The target is a PAAR domain-containing protein from Betaproteobacteria.

Target sequence: MAQRPVIRKGDTTSHGGVVVTGDETVVIFGQPMARVGDQVTCPRCNGTHVIVEGIETTGSDRKTALEGMKTSCGATLIASQRFYQLG

Starting minibinder, 65 residues: MSEELLRKIKSLMREAFKERGLSASKFSIASAFDRRLEENGIHELEIEVNGFDLYNEVKDELLNQ

Every structure here is a prediction, and every binding outcome is inferred from those structures rather than measured.

## Round 1: E44K

E44K turns the starting design into a much poorer predicted binder. E44 sits in a binder loop and rests against F29 and F83 of the target, but with lysine there, the binder can no longer be placed with confidence. Both side chains have a hydrocarbon stem that can lie on an aromatic ring, so the reversed charge or the extra length may be the problem. The starting design remains the current lead.

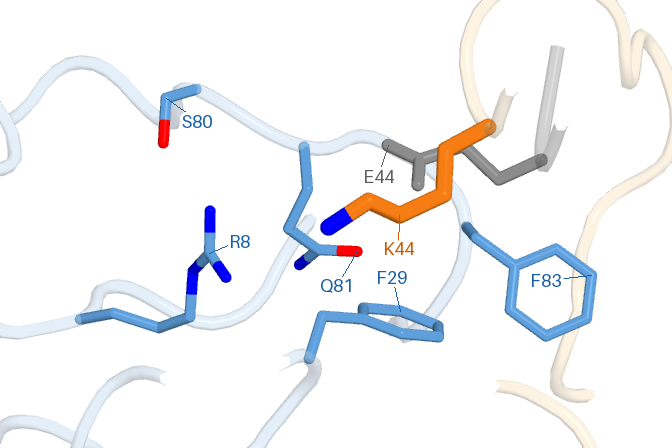
E44K beside target residues R8, F29 and F83, with the old side chain in gray, the new one in orange and the target's residues in blue. Dashes in these pictures mark polar contacts in a single prediction; only those that persist from model to model count as bonds in the text.

## Round 2: L37Q

With L37Q, in the binder's second helix, computed binding goes down sharply. The leucine lies against the target's F29, while the glutamine variant has no reliable binding position. Putting a polar amide in place of a greasy side chain probably spoils a hydrophobic contact, and the leucine stays.

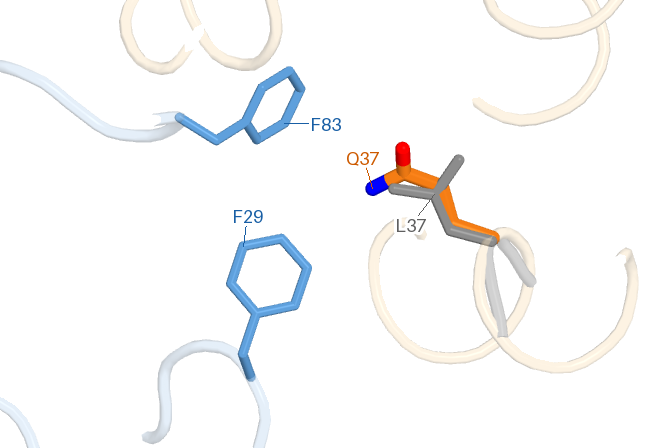
L37Q, overlaid on the earlier design's pose, near target residues F29 and F83.

## Round 3: F52S

F52S, in the binder's third helix, gives a far poorer predicted binder. The phenylalanine nestles against Y84 and L86 of the target. Serine is too small and polar to cover that surface, which likely explains why no convincing complex emerges.

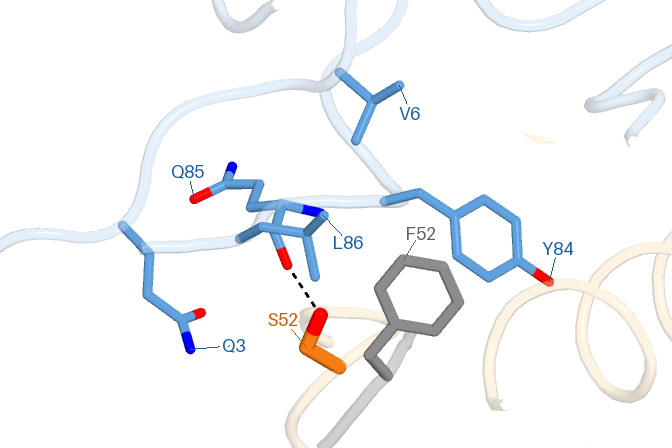
F52S with nearby target residues, including Y84, Q85 and L86.

## Round 4: D34E and G51P

Computed binding goes down when D34E and G51P are made together. In the second helix, E34 keeps the aspartate's hydrogen bonds to the target's F29 backbone and to Y84, and still touches both residues. In the third helix, P51 leans on the target's F83 and Y84 but loses glycine's backbone-to-backbone hydrogen bond with F83, plausibly because proline has no amide hydrogen to donate.

The binder's A30 also parts from target Y84, and its F33 from target F83. Either mutation could be responsible for the decline, and neither is kept.

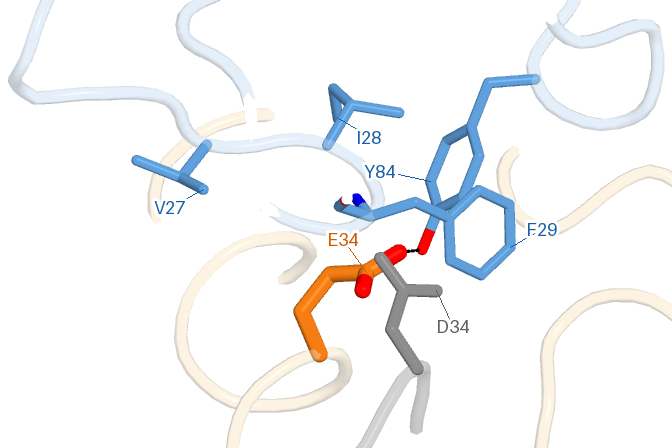
D34E next to target residues V27, I28, F29 and Y84.

## Round 5: F52N

F52N sends computed binding steeply down. The ring that met the target's Y84 and L86 is gone, and the binder's placement becomes uncertain. Asparagine is larger than serine yet suffers a similar fate, which suggests that this spot needs a broad nonpolar surface.

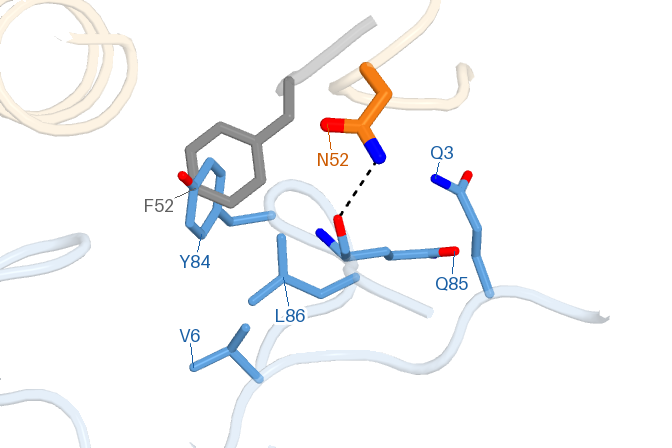
F52N among target residues Q3, V6, Y84, Q85 and L86.

## Round 6: A30G and L37F

Combining A30G and L37F, both in the second helix, makes a much poorer predicted binder. In the current lead, A30 touches the target's Y84 and hydrogen-bonds to it through the backbone, while L37 meets the target's F29. The variant has no dependable docked arrangement. Glycine may loosen the helix and phenylalanine may crowd F29, but this round cannot separate the two effects.

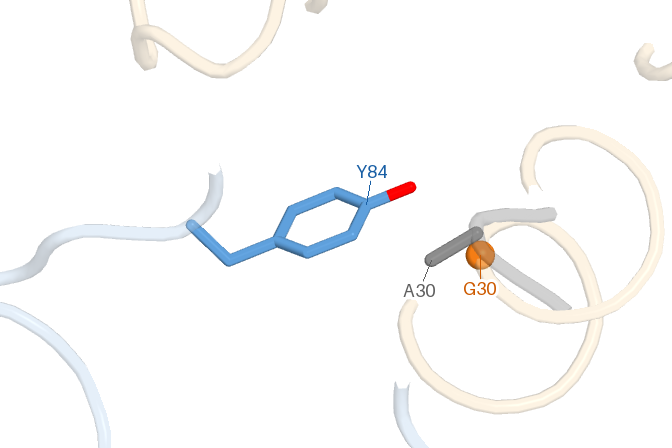
A30G, superimposed on the earlier design's pose, beside target residue Y84.

## Round 7: S31E and V49I

S31E with V49I makes a much better predicted binder, which becomes the current lead. Position 31, in the second helix, only grazes the target's V27 before and after. Likewise, loop position 49 just brushes the target's F83 as either valine or isoleucine.

The contacts therefore do not explain the gain. Glutamate favors helices more than serine does, and isoleucine adds a little hydrophobic bulk, so the binder's own fold may benefit, though neither mutation can be credited alone.

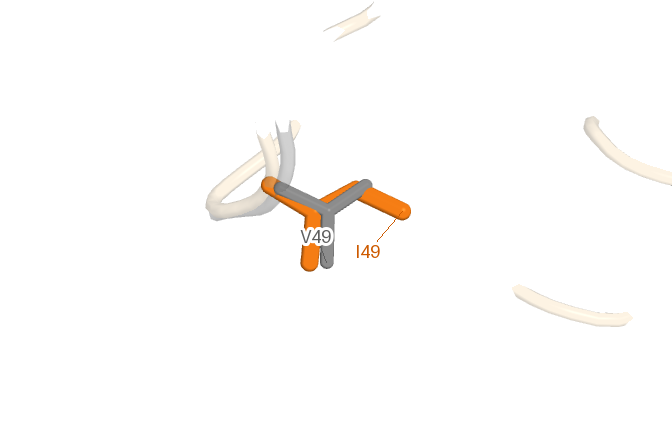
V49I, with no target residue close enough to be drawn.

## Round 8: G51P and F52S

Adding G51P and F52S to the new lead drives computed binding far down. G51 had supplied the backbone hydrogen bond to the target's F83, and F52 had covered the target's Y84 and L86. With both replaced, the modelled complex is unreliable. F52S was very damaging alone in round 3, so it may account for this result even without the proline.

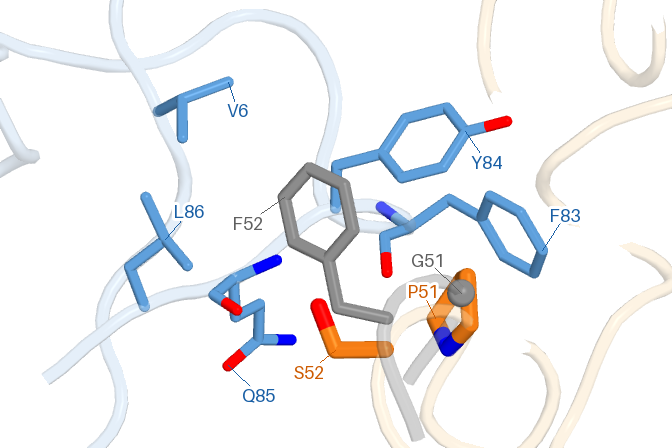
F52S and G51P, overlaid on the earlier design's pose, near target residues F83, Y84, Q85 and L86.

## Round 9: F33Y

The F33Y variant is a far poorer predicted binder. F33 reaches from the second helix to the target's F83, and adding a single hydroxyl leaves the binder without a clear docking position. The ring may sit in a snug, nonpolar space that offers the hydroxyl neither room nor a hydrogen-bond partner.

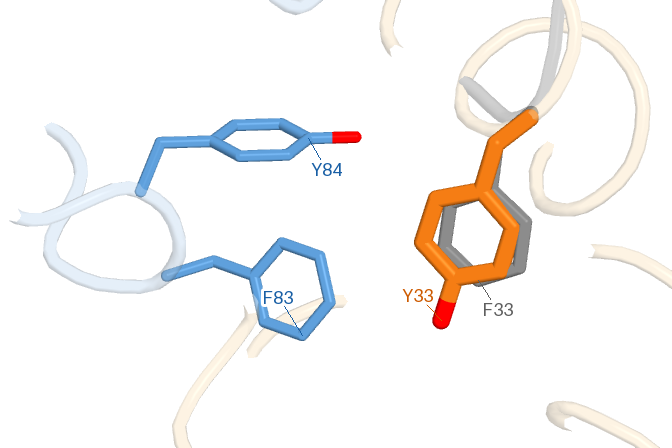
F33Y, placed on the earlier design's pose, with target residues F83 and Y84.

## Round 10: Y55I

Computed binding goes up with Y55I, and the mutation joins the current lead. The tyrosine, in the third helix, had no stable contact with the target, whereas isoleucine lightly touches the target's Y84. The binder's F52 also gains a contact with target Q85. The smaller hydrophobic side chain may let this helix settle more closely against the target loop.

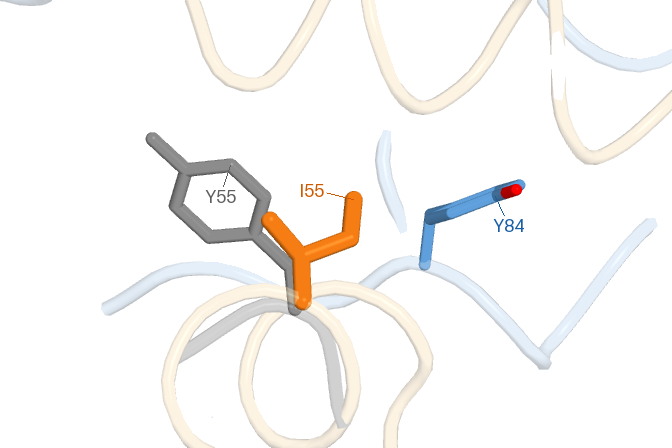
Y55I beside target residue Y84.

## Round 11: E44H and D60E

E44H paired with D60E gives a poorer predicted binder. Histidine still meets the target's F29 and F83, as glutamate did, but the binder's L37 loses its contact with F29. Position 60, in the third helix, makes no lasting contact in either form. That makes the histidine the likelier cause, perhaps through a change in the packing around F29.

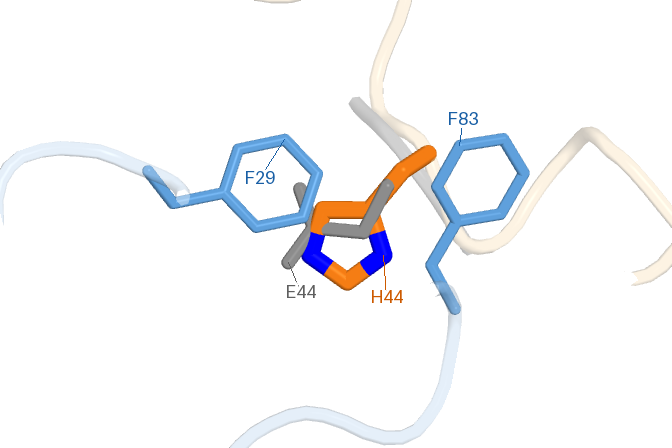
E44H with target residues F29 and F83.

## Round 12: D34E

On its own, D34E brings computed binding down. The glutamate preserves the hydrogen bonds to the target's F29 backbone and Y84, and even adds a contact with target I28. However, the binder's A30 loses its hydrogen bond to Y84, and its L37 comes away from F29.

An extra methylene seems to preserve the local bonds at the cost of displacing neighbors along the helix. This fits round 4, where A30 lost the same bond.

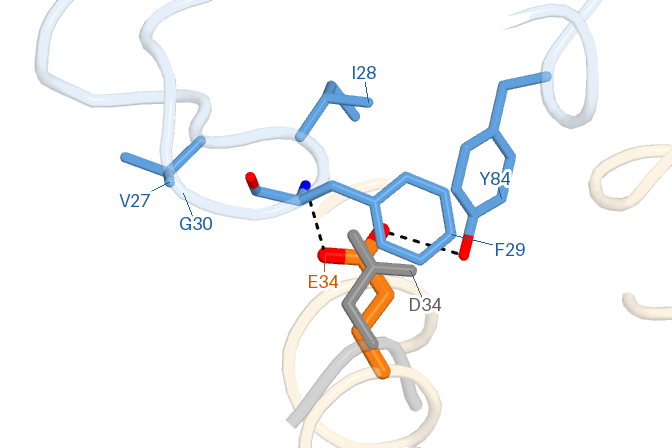
D34E alongside target residues I28, F29 and Y84.

## Round 13: E57D

E57D leaves computed binding about where it was. Neither acid at this third-helix position engages the target steadily, and shortening the side chain keeps its charge. The current lead retains E57.

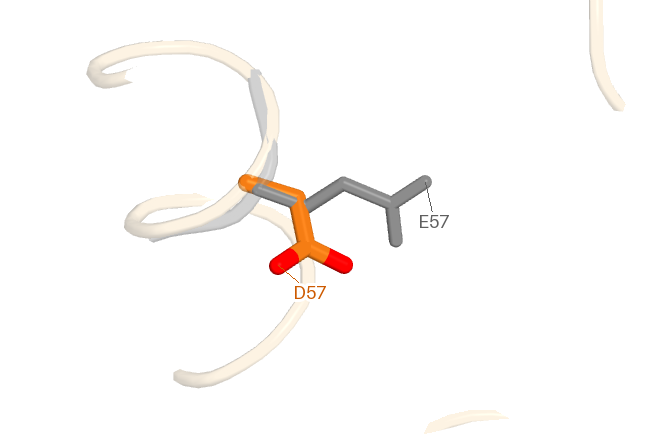
E57D, with no target residue near enough to appear.

## Round 14: K8R

With K8R, the design is neither a better nor a poorer predicted binder to any clear degree. One positive side chain replaces another in the first helix, and neither has a persistent target contact. The mutation is not carried forward.

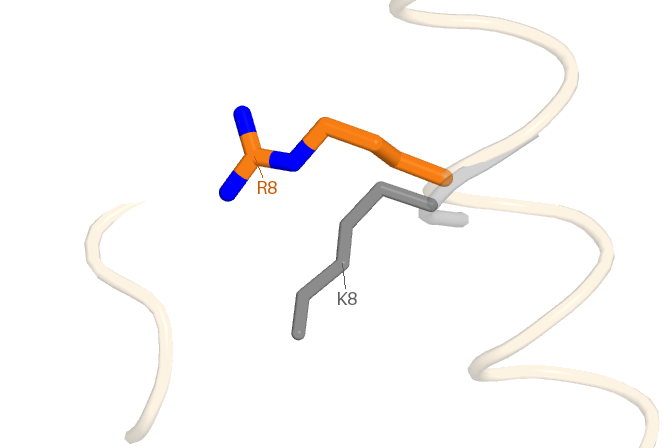
K8R, with no target residue in drawing range.

## Round 15: S23G and E44H

Computed binding falls with S23G and E44H together. Loop position 23 has no regular partner on the target as serine or glycine. H44 keeps the contacts with the target's F29 and F83, while the binder's L37 again separates from F29. The resemblance to round 11 points toward the histidine, although added flexibility from glycine could contribute.

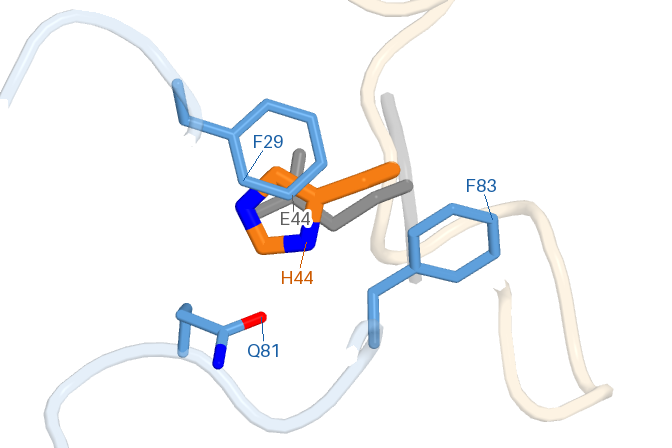
E44H near target residues F29, Q81 and F83.

## Round 16: E31F

E31F produces a much poorer predicted binder. In the current lead, E31 rests against the target's V27, but the phenylalanine variant cannot be docked with any certainty. A nearby valine evidently does not guarantee a home for a large hydrophobic group. Since serine and glutamate are both accommodated, the ring may be too bulky, or the position may need a polar side chain.

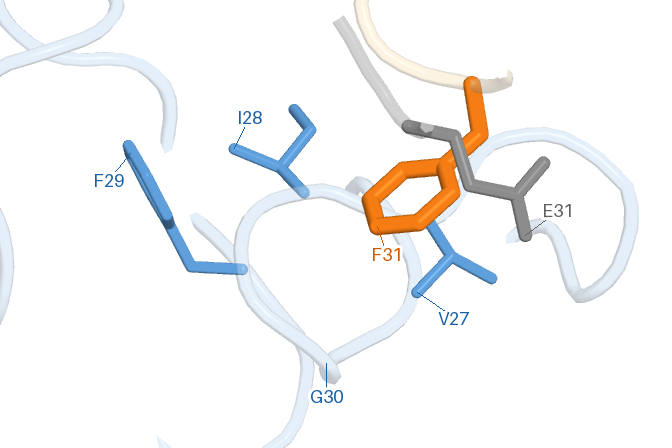
E31F beside target residues V27, I28, F29 and G30.

## Round 17: E44H and N56D

E44H combined with N56D takes computed binding down. Position 56, in the third helix, has no consistent target contact before or after, and H44 still lies against the target's F29 and F83. This time the binder's L37 keeps its contact, so lost packing does not explain the drop. All three pairings with E44H fare worse, suggesting a preference for glutamate, though none isolates the histidine.

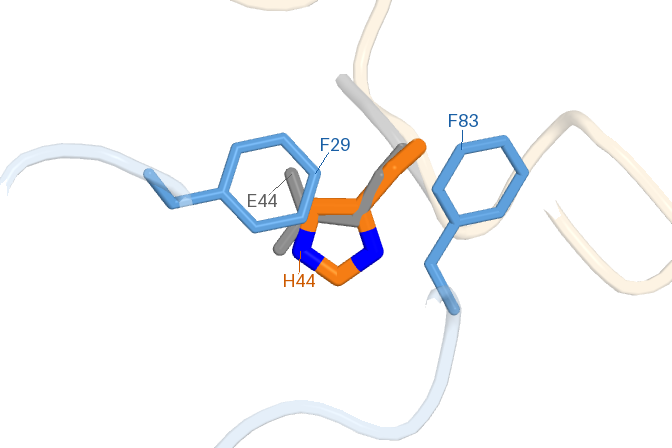
E44H next to target residues F29 and F83.

## Round 18: I49E and F52N

Together, I49E and F52N yield a far poorer predicted binder. I49 had only skimmed the target's F83, whereas F52 lay across the target's Y84, Q85 and L86. No trustworthy complex is predicted once both are polar. F52N caused a large drop by itself in round 5, so this says little about glutamate at position 49.

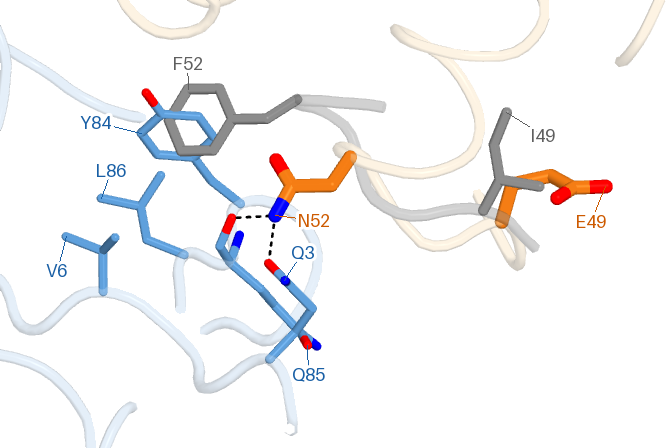
F52N and I49E with nearby target residues, including Y84, Q85 and L86.

## Round 19: H43D and L45K

Computed binding goes up with H43D and L45K, and both enter the current lead. These loop positions flank the binder's E44, but neither holds a steady target contact before or after, so the contacts offer no explanation. Charged side chains may suit a solvent-facing loop and help keep E44 in position. How much each mutation contributes is unknown.

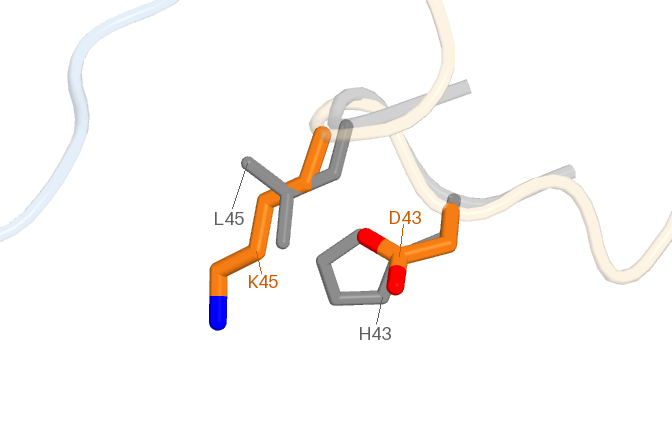
H43D and L45K, with no target residue close enough to show.

## What the predictions favor

The best design carries S31E, H43D, L45K, V49I and Y55I. It is a much better predicted binder than the starting design, and its interface is modelled with confidence.

Final sequence: MSEELLRKIKSLMREAFKERGLSASKFSIAEAFDRRLEENGIDEKEIEINGFDLINEVKDELLNQ

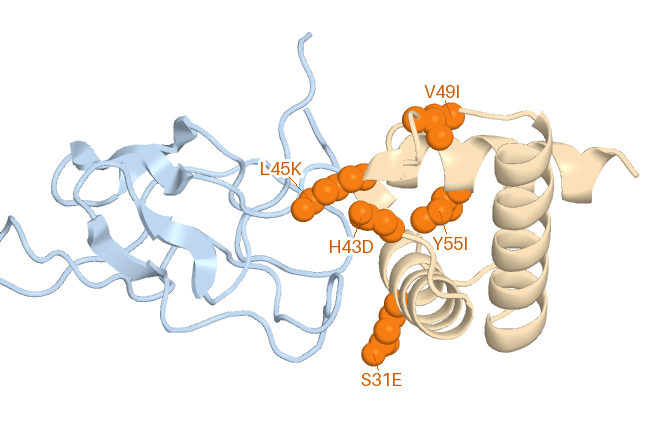
The whole final complex, with the target in pale blue, the binder in pale orange and the side chains that differ from the start as orange spheres.

The predictions favor a binder that covers the target's aromatic loop residues F29, F83 and Y84 with closely fitting nonpolar side chains. On the binder, that means phenylalanine at 33 against F83, leucine at 37 against F29, and phenylalanine at 52 across target Y84, Q85 and L86. The binder's F27 also meets target V26, M33 and T57, and its I47 meets F83, though neither position was varied.

Polar residues and backbone hydrogen bonds complete the modelled fit. Aspartate is preferred over the longer glutamate at binder position 34, where it links the target's F29 backbone and Y84, and glutamate looks best at 44. The binder's A30 and G51 bond through their backbones to target Y84 and F83, respectively, and seem worth keeping, although they were only changed in pairs. Its N50, never mutated, bonds to target Q3 and the Q85 backbone.

The predictions argue against polar replacements at binder positions 37 and 52, tyrosine at 33, phenylalanine at 31 and lysine at 44, and probably against histidine at 44 and proline at 51. The gains in computed binding all come from positions that touch the target lightly or have no steady contact, which favors preserving the central contacts and refining the residues around them.